# Antibody mutations against a regulator of ribonuclease activity B domain-containing protein

The target was a regulator of ribonuclease activity B domain-containing protein from the Rhizobium/Agrobacterium group.

Target sequence: MSLFEENAAILQKMESDGKDLSSPRSVDFCHVFPDKVSADAFARMAEAQGFAVAVDEVERETNPWDVTASKDMTPTCGAITSIEDRLDAVARSYQGRADGWGFFNV

Starting antibody Fv, numbered sequentially along each chain: VH: EVQLVQSGAEVKKPGSSVKVSCKASGGSFSLSAFSWVRQAPGQGLEWMGVIILIYDRLNYAQKFQGRVTITADESTSTAYMELSSLRSEDTAVYYCARMDESSSGQPRFYWGQGTLVTVSS VL: NFMLTQPHSVSESPGKTVTISCTRSSGTTTLPRVQWYQQRPGSAPTTVIYENSKRPSGVPDRFSGSIDSSSNSASLTISGLKTEDEADYYCQSYAGMGMYAVFGGGTKLTVL

This is the structural model for those sequences.
Amino acid sequence: MSLFEENAAILQKMESDGKDLSSPRSVDFCHVFPDKVSADAFARMAEAQGFAVAVDEVERETNPWDVTASKDMTPTCGAITSIEDRLDAVARSYQGRADGWGFFNV
Amino acid sequence: EVQLVQSGAEVKKPGSSVKVSCKASGGSFSLSAFSWVRQAPGQGLEWMGVIILIYDRLNYAQKFQGRVTITADESTSTAYMELSSLRSEDTAVYYCARMDESSSGQPRFYWGQGTLVTVSS
Amino acid sequence: NFMLTQPHSVSESPGKTVTISCTRSSGTTTLPRVQWYQQRPGSAPTTVIYENSKRPSGVPDRFSGSIDSSSNSASLTISGLKTEDEADYYCQSYAGMGMYAVFGGGTKLTVL
């Protein structure tokens, strides 16, 4: 199942349960990194692209550095998938990877 | 309108397991995140883990990794927390807390009434 | 995870204003959302502030929350203190993605 198909299924479930996805809202794109230097480098790039970012150390043995990049946007499947793919590619250049997305913030 | 009703108090022996249930009513169960938080006598709130249903994600506090299992049953709108290899220091009130986003920004964090688990020999 | 530090106790007289602080142990570039819970003895916690400064229905407007990003801190302010406000107060925020919750150690508020 493609990333687009996975995201479509999530969004369809949200709509079928009554969530309004037609207006802009904050979308959170999550990434994990092996060390702070890599996380901070990714965070600087994401901030330069207009995302609000948070860098946190989590008590996890593997990839304990989380970077959340957030953006106000209309959460269409195409837009979410495009951003997720793009940020994953950048995260991988800093030894990290994408780790999902969602509406975790308001 | 959102309510969380937990299973009743339990008395357990060291080395056994306990499974606490949290029945949710109101709101959409599948859009919810359920945290489990415990409180030992005279102590503060201690987060144990969360299940985020729409994203199919589980996160456990490292302290409980390997001993805690958090699950949910959408057909009964019930979240569960199971803690194994119980010790006397696991004596606490166990709370479920619903952390869902409503479509209109309704209040977050509804708490269950708590479940006292006493571990004694 | 970062830690959230609260004073162990605070006290103030009825009618006065108290502020309870909640300070993060390490910095971030984005301040995560902060909740405040009130817990009376023998009771489950209840939410008095969510998302930094919002009040649930039924919570009086004398409860207010604020964030100071420059000091990585949050504050709960209770004005017009009443004896019924005597309780333990916890701040809570998130570490990383996926609602990995971090709780402060709690503050016992005494209304003298």
């Amino acid at each position: 199942m493609s990333l687009f198909e996975e995201n479509a299924a999530i969004l369809q479930k949200m709509e079928s349960d009554g969530k309004d996805l037609s207006s802009p809202r904050s979308v959170d794109f999550c990434h994990v990194f092996p060390d702070k230097v890599s996380a901070d480098a990714f965070a600087r790039m994401a901030e330069a692209q207009g995302f609000a970012v948070a860098v946190d150390e989590v008590e996890r043995e593997t990839n304990p550095w989380d970077v959340t990049a957030s953006k106000d946007m209309t959460p269409t499947c195409g837009a979410i998938t495009s951003i997720e793919d793009r940020l994953d590619a950048v995260a991988r250049s800093y030894q990290g990877r994408a780790d999902g997305w969602g509406f975790f913030n308001v | 309108e959102v309510q969380l009703v937990q299973s009743g108090a339990e008395v357990k022996k060291p080395g056994s397991s306990v499974k606490v249930s949290c029945k949710a009513s109101g709101g959409s169960f599948s859009l919810s995140a359920f945290s489990w938080v415990r409180q030992a006598p005279g102590q503060g709130l201690e987060w144990m883990g969360v299940i985020i249903l729409i994203y199919d994600r589980l996160n456990y506090a490292q302290k409980f990794q390997g001993r805690v299992t958090i699950t949910a049953d959408e057909s009964t709108s019930t979240a569960y927390m199971e803690l194994s290899s119980l010790r006397s220091e696991d004596t606490a009130v166990y709370y479920c807390a619903r952390m869902d986003e409503s479509s209109s920004g309704q209040p977050r964090f509804y708490w269950g009434q708590g479940t006292l688990v006493t571990v004694s020999s | 995870n970062f830690m959230l530090t609260q004073p162990h106790s605070v006290s103030e007289s009825p009618g006065k204003t108290v502020t309870i602080s909640c300070t993060r142990s390490s910095g971030t570039t984005t301040l995560p959302r902060v909740q405040w819970y009130q817990q009376r003895p023998g009771s489950a916690p209840t939410t008095v502030i969510y998302e930094n400064s919002k009040r649930p229905s039924g919570v009086p407007d004398r409860f207010s929350g604020s964030i100071d990003s420059s000091s990585n801190s949050a504050s709960l302010t209770i004005s017009g203190l009443k004896t019924e406000d005597e309780a333990d107060y916890y701040c809570q925020s998130y570490a990383g993605m996926g609602m990995y919750a971090v709780f402060g150690g709690g503050t016992k508020l005494t209304v003298l």

All structures and effects described here were predicted, and none was measured.

## Heavy-chain R57→S + light-chain G27→T

Following R57→S + G27→T, predicted binding was greatly reduced, so the starting antibody remained the working design. Heavy-chain R57 had held target D99 through a salt bridge and a backbone hydrogen bond, whereas light-chain G27 had no stable contact. The mutant could not be placed reliably, plausibly because serine lacks arginine's reach and charge.

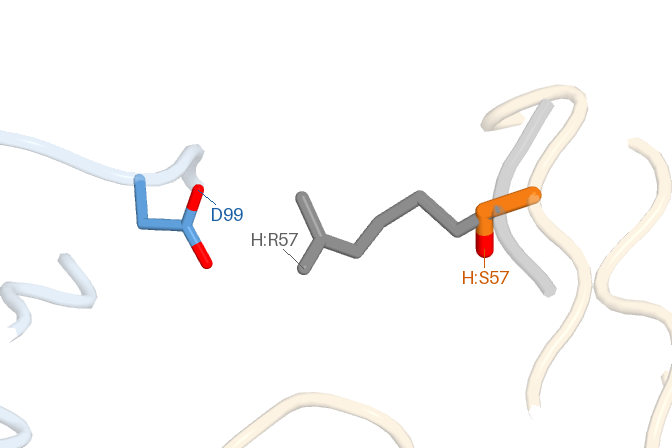
Heavy-chain R57→S beside target D99, with the old side chain gray, the new one orange and the target blue. The close-ups each come from a single predicted structure, whose polar contacts are dashed; the discussion ignores those that don't recur across predictions.

## Heavy-chain S28→R + I54→Y

Modelling S28→R + I54→Y suggested much poorer binding. Heavy-chain S28 had hydrogen-bonded to target D17, and I54 had rested against K13 and M14 of the target's helix. No dependable complex emerged; either larger side chain may have crowded that helix.

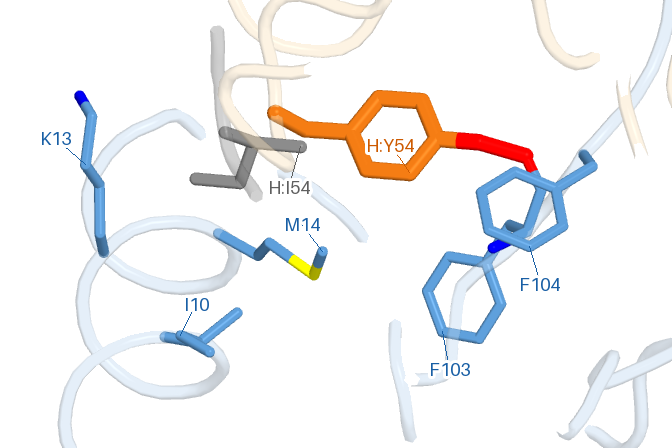
Heavy-chain I54→Y with target I10, K13, M14, F103 and F104.

## Heavy-chain I54→Y + light-chain G96→I

Computed binding after I54→Y + G96→I was far worse than that of the working design. The complex was again uncertain, casting suspicion on the shared tyrosine. However, light-chain G96 had grazed target D56, V58, D66 and T68, where isoleucine may also have lacked room.

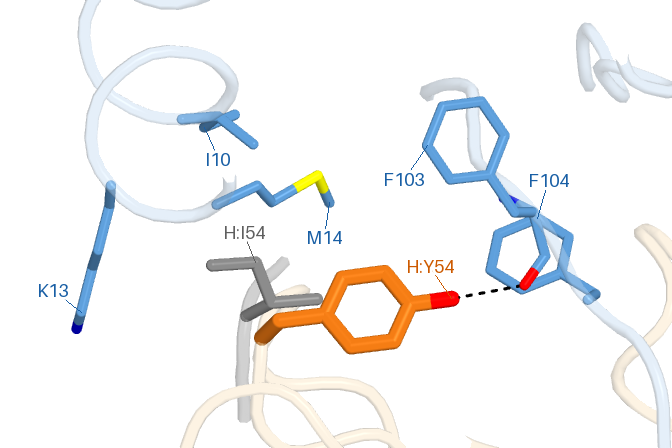
Heavy-chain I54→Y near target I10, K13 and M14.

## Heavy-chain R57→K + E101→D

Following R57→K + E101→D, predicted binding was essentially unaltered, and the pair was not kept. Lysine reproduced both interactions with target D99, suggesting that another long, positive side chain could serve. Aspartate formed a salt bridge with target K19 in place of glutamate's with R25.

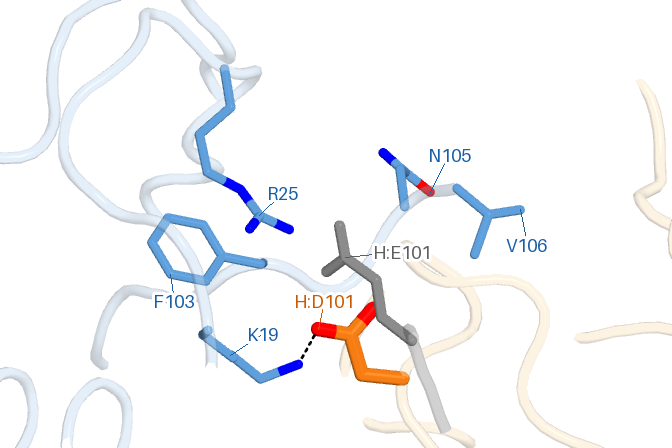
Heavy-chain E101→D with target K19 and R25.

## Heavy-chain Y55→F + S103→K

Modelling Y55→F + S103→K pointed to poorer binding. Phenylalanine still lay against target I10, G102 and F104 and reached W101, but lost M14 and the hydrogen bond to the F103 backbone. The new lysine met target G18. The missing tyrosine hydroxyl was a likely, though not isolated, cause.

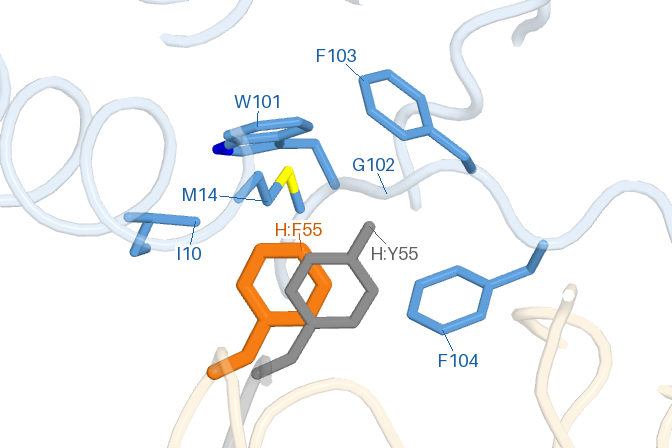
Heavy-chain Y55→F among target I10, M14 and W101 to F104.

## Heavy-chain M99→L + F109→I

Predicted binding after M99→L + F109→I was better, and this variant became the working design. Neither CDR-H3 position engaged the target consistently, before or after. Elsewhere, heavy-chain S28 gained packing against target D17, while light-chain R24 lost its salt bridge to target D56. These contacts did not explain the gain.

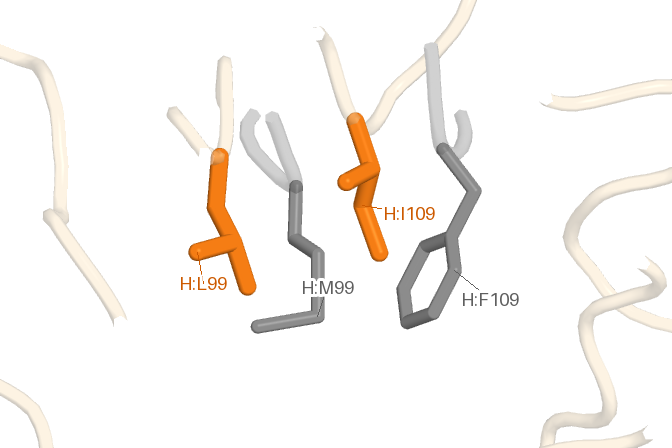
Heavy-chain M99→L + F109→I, with no target residue near enough to draw.

## Light-chain R33→L + E51→H

Following R33→L + E51→H, computed binding was about the same, and neither mutation was retained. Leucine gave up arginine's hydrogen bond to the target F104 backbone and most of its contact with N105, while histidine settled against target V106. Loss and gain may have cancelled.

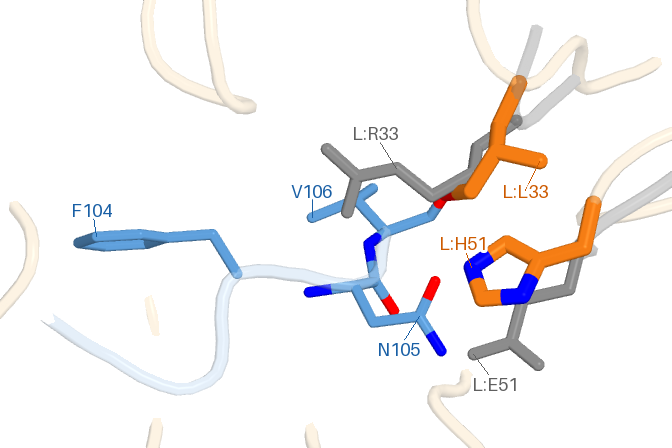
Light-chain R33→L + E51→H beside target F104, N105 and V106.

## Heavy-chain I54→M + light-chain Y100→F

Modelling I54→M + Y100→F indicated far poorer binding. Heavy-chain I54 had contacted target I10, K13 and M14, and light-chain Y100 had lain against target V58. Both mutations were conservative, so isoleucine's branched shape or tyrosine's hydroxyl may have mattered, but there was no trustworthy structure to show how.

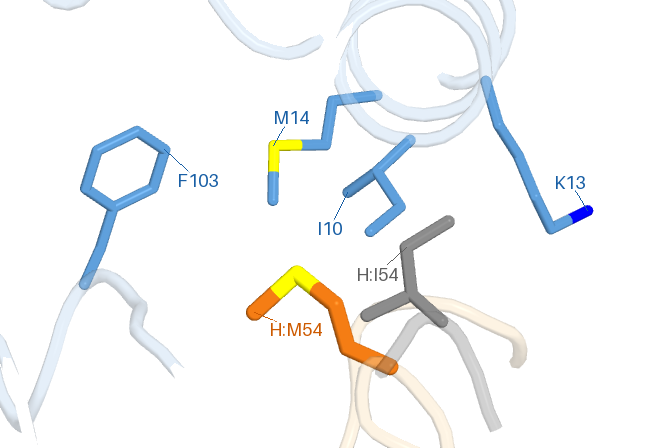
Heavy-chain I54→M with target I10, K13, M14 and F103.

## Heavy-chain E101→T + light-chain R33→E

Binding after E101→T + R33→E was predicted to be much worse, with no well-defined complex. In the working design, heavy-chain E101 only brushed the target, while light-chain R33 engaged target F104 and N105. Since leucine had been tolerated at position 33, charge reversal seemed a likelier cause than lost contacts, although threonine could have contributed.

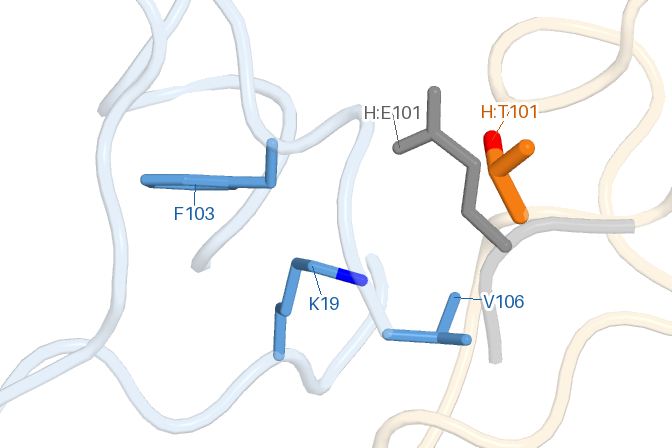
Heavy-chain E101→T near target K19, F103 and V106.

## Heavy-chain S102→D + light-chain Y94→F

Following S102→D + Y94→F, predicted binding was enhanced, and both mutations were carried forward. Light-chain F94 met target F104, an aromatic contact the tyrosine had not made, while heavy-chain position 102 still had no lasting partner.

The antibody also shifted. Heavy-chain R57 gained a hydrogen bond to the target W101 backbone, and heavy-chain L99 and E101 reached target N105. Heavy-chain S28 and Y55 released target D17 and F104, respectively. The benefit may have come from the new ring contact or the wider rearrangement.

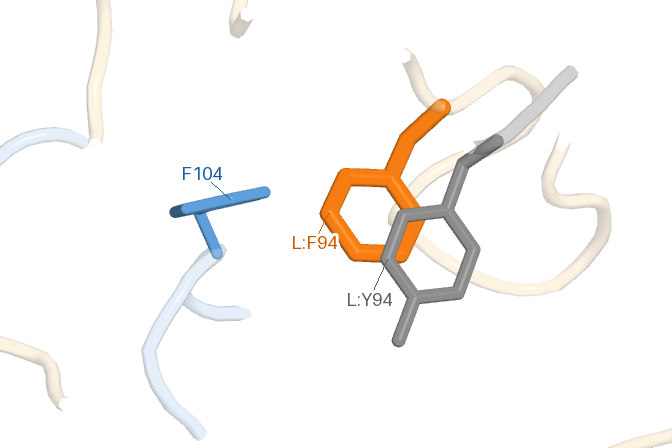
Light-chain Y94→F beside target F104.

## Heavy-chain L53→P + light-chain M99→K

Modelling L53→P + M99→K suggested better binding, and the pair joined the working design. Where methionine had made no persistent contact, light-chain K99 lay against target C30 and formed salt bridges with D66 and D99. Pairing with these acids probably outweighed repulsion from nearby target R60. Light-chain G96 also gained a backbone hydrogen bond to target D56, although contacts with target A54, V55 and N105 were lost. The proline had no regular partner, but an effect on loop shape could not be excluded.

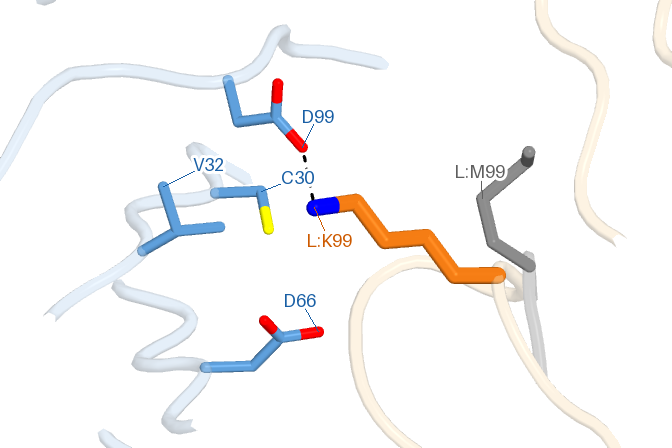
Light-chain M99→K with target C30, V32, D66 and D99.

## Heavy-chain A33→N + G105→R

Computed binding after A33→N + G105→R was worse than that of the working design. Heavy-chain A33 had grazed target V106, and the G105 backbone had hydrogen-bonded to target N105; neither replacement held a contact. The antibody moved, breaking the salt bridge between heavy-chain E101 and target R25. Small residues may have been needed to seat these loops.

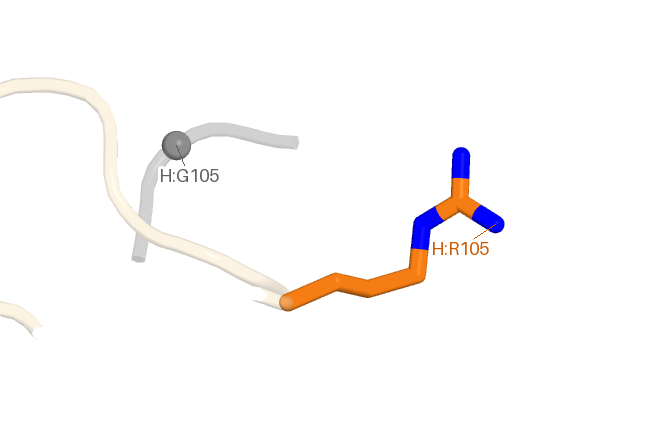
Heavy-chain G105→R, with the old binder superimposed on the new pose and no target residue in drawing range.

## Heavy-chain R57→Y + light-chain M97→R

Following R57→Y + M97→R, predicted binding was sharply reduced. Light-chain R97 gained a salt bridge to target D28, a hydrogen bond to S70 and packing against A54 and T68. However, the heavy-chain tyrosine lost arginine's bond to the target W101 backbone, and the repositioned antibody shed contacts with target N105 and V106. The new interactions apparently could not compensate.

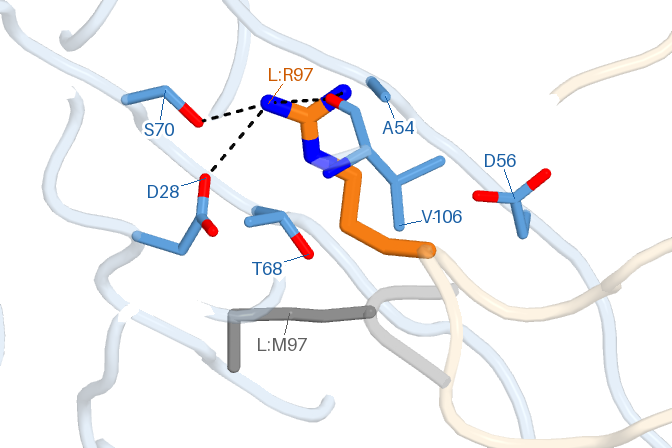
Light-chain M97→R near target D28, A54, T68 and S70, with the old binder superimposed on the new pose.

## Heavy-chain E101→D + light-chain R33→K

Modelling E101→D + R33→K indicated poorer binding. Aspartate kept the salt bridge to target K19 but lost R25 and N105. Lysine exchanged arginine's salt bridge to target D28 and packing against F104 for contacts with V106, and the antibody shifted. Both charges were preserved, so reach and geometry probably mattered, even though E101→D had been tolerated in an earlier background.

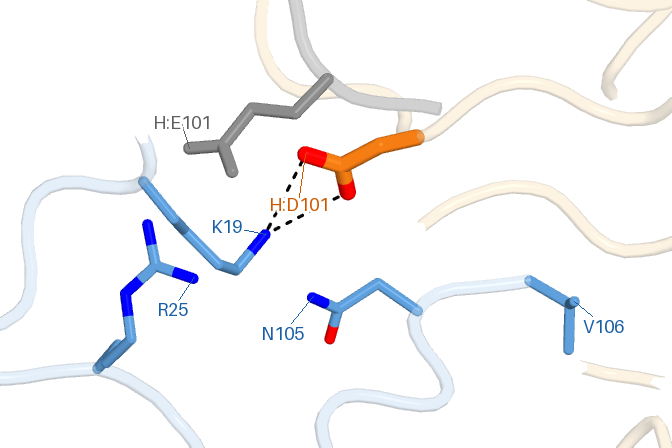
Heavy-chain E101→D among target K19, R25, N105 and V106.

## Heavy-chain Y55→V + light-chain Y100→T

Binding after Y55→V + Y100→T was expected to be far weaker, and no reliable arrangement was found. Heavy-chain Y55 had touched target I10, M14, G102 and V106 while hydrogen-bonding to the F103 backbone. Light-chain Y100 had covered target V58 and hydrogen-bonded to R60. The short replacements presumably could not span these distances.

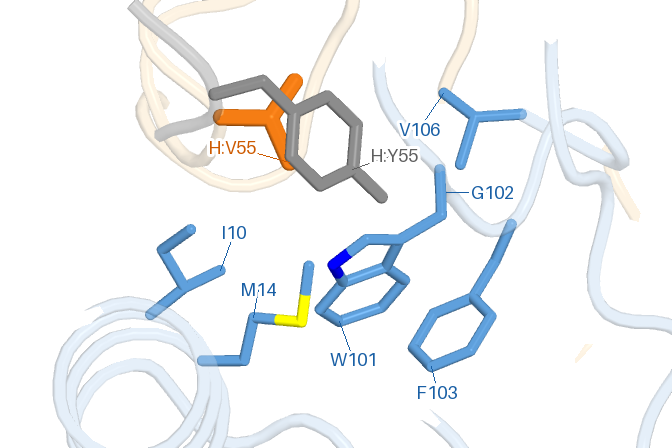
Heavy-chain Y55→V with target I10, M14, G102, F103 and V106.

## Heavy-chain S32→R + light-chain K99→I

Following S32→R + K99→I, computed binding fell steeply. Isoleucine forfeited the salt bridges to target D66 and D99 and the contact with C30, while arginine brought positive charge close to target K19. The antibody shifted and lost hydrogen bonds to target D17 and W101. Both mutations plausibly worsened the charge match.

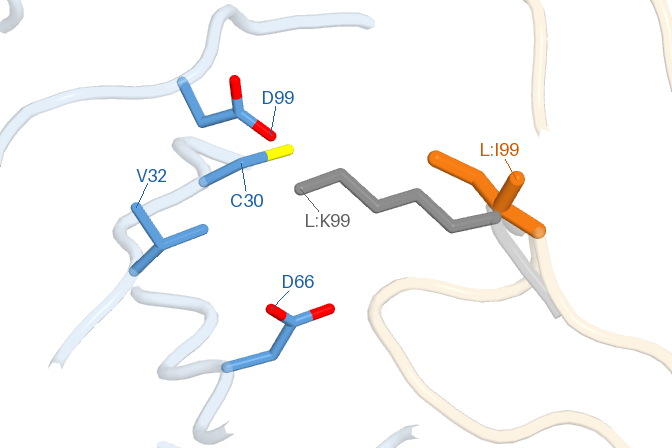
Light-chain K99→I with target C30, V32, D66 and D99.

## Heavy-chain S28→D + L31→I

Modelling S28→D + L31→I suggested much poorer binding. Aspartate placed a negative charge against target D17, and isoleucine retained target K19 but lost leucine's contacts with M14 and D17. Repulsion and looser packing along the helix may both have contributed.

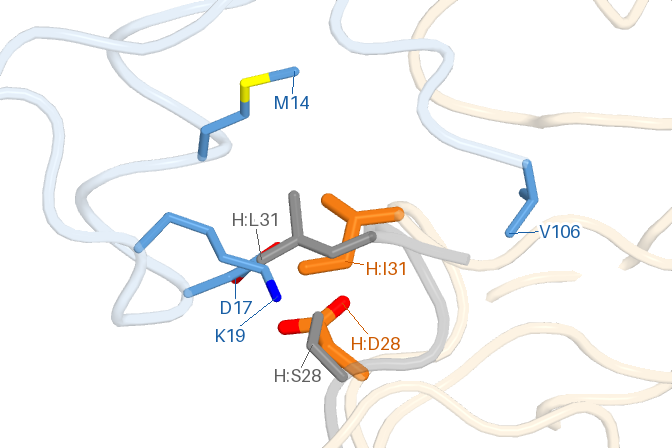
Heavy-chain S28→D + L31→I beside target M14, D17 and K19.

## Light-chain M97→F + Y100→R

Predicted binding after M97→F + Y100→R was far worse than that of the working design. Phenylalanine contacted target D28 and W101 to F104, while arginine traded target V58 and R60 for a salt bridge with D56. Meanwhile, heavy-chain I52 lost target V106, and backbone hydrogen bonds from heavy-chain G105 and light-chain G96 disappeared. The added contacts may have displaced more useful ones.

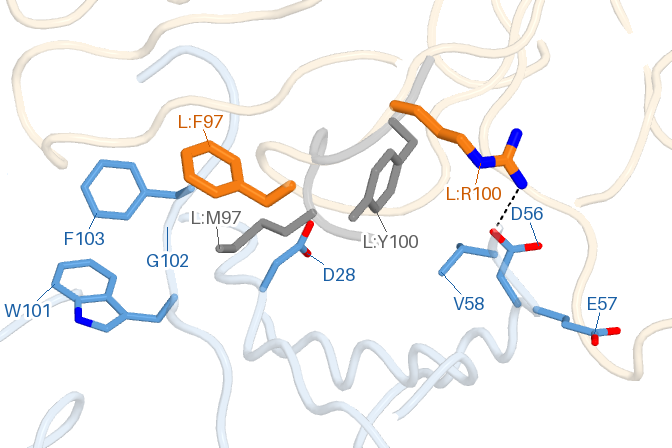
Light-chain M97→F + Y100→R with target D28, D56, V58 and W101 to F103.

## The final design and the target's preferences

The best design combined heavy-chain L53→P + M99→L + S102→D + F109→I with light-chain Y94→F + M99→K. It was predicted to bind far better than the starting antibody, through a confidently modelled interface.

Final sequence: VH: EVQLVQSGAEVKKPGSSVKVSCKASGGSFSLSAFSWVRQAPGQGLEWMGVIIPIYDRLNYAQKFQGRVTITADESTSTAYMELSSLRSEDTAVYYCARLDEDSSGQPRIYWGQGTLVTVSS VL: NFMLTQPHSVSESPGKTVTISCTRSSGTTTLPRVQWYQQRPGSAPTTVIYENSKRPSGVPDRFSGSIDSSSNSASLTISGLKTEDEADYYCQSFAGMGKYAVFGGGTKLTVL

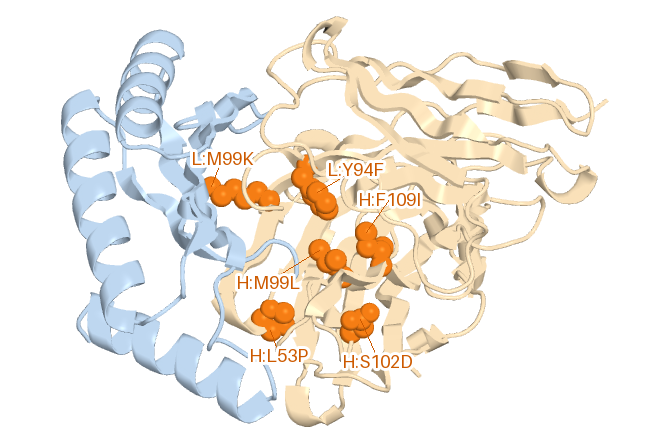
The final complex, with the target pale blue, the binder pale orange and side chains that differ from the start as orange spheres.

Along the target's helix, the predictions favored closely fitting hydrophobic residues at heavy-chain L31, I54 and Y55, with the tyrosine also bonding to the target F103 backbone. Light-chain F94 supplied an aromatic partner for target F104, and light-chain Y100 offered a ring and a hydroxyl to target V58 and R60.

Around these, the predictions favored long, charged side chains: light-chain K99 for target D66 and D99, light-chain R33 for target D28, heavy-chain E101 for target K19 and R25, and heavy-chain R57 for the target W101 backbone. Glycines at heavy-chain 105 and light-chain 96 contributed backbone hydrogen bonds.

Because mutations came in pairs, these individual preferences remained inferences. On that basis, the predictions favored leaving heavy-chain I54 and both tyrosines intact, and avoiding like charges beside target D17 and K19, larger residues at those glycines, and arginine or phenylalanine at light-chain 97, even where they added contacts.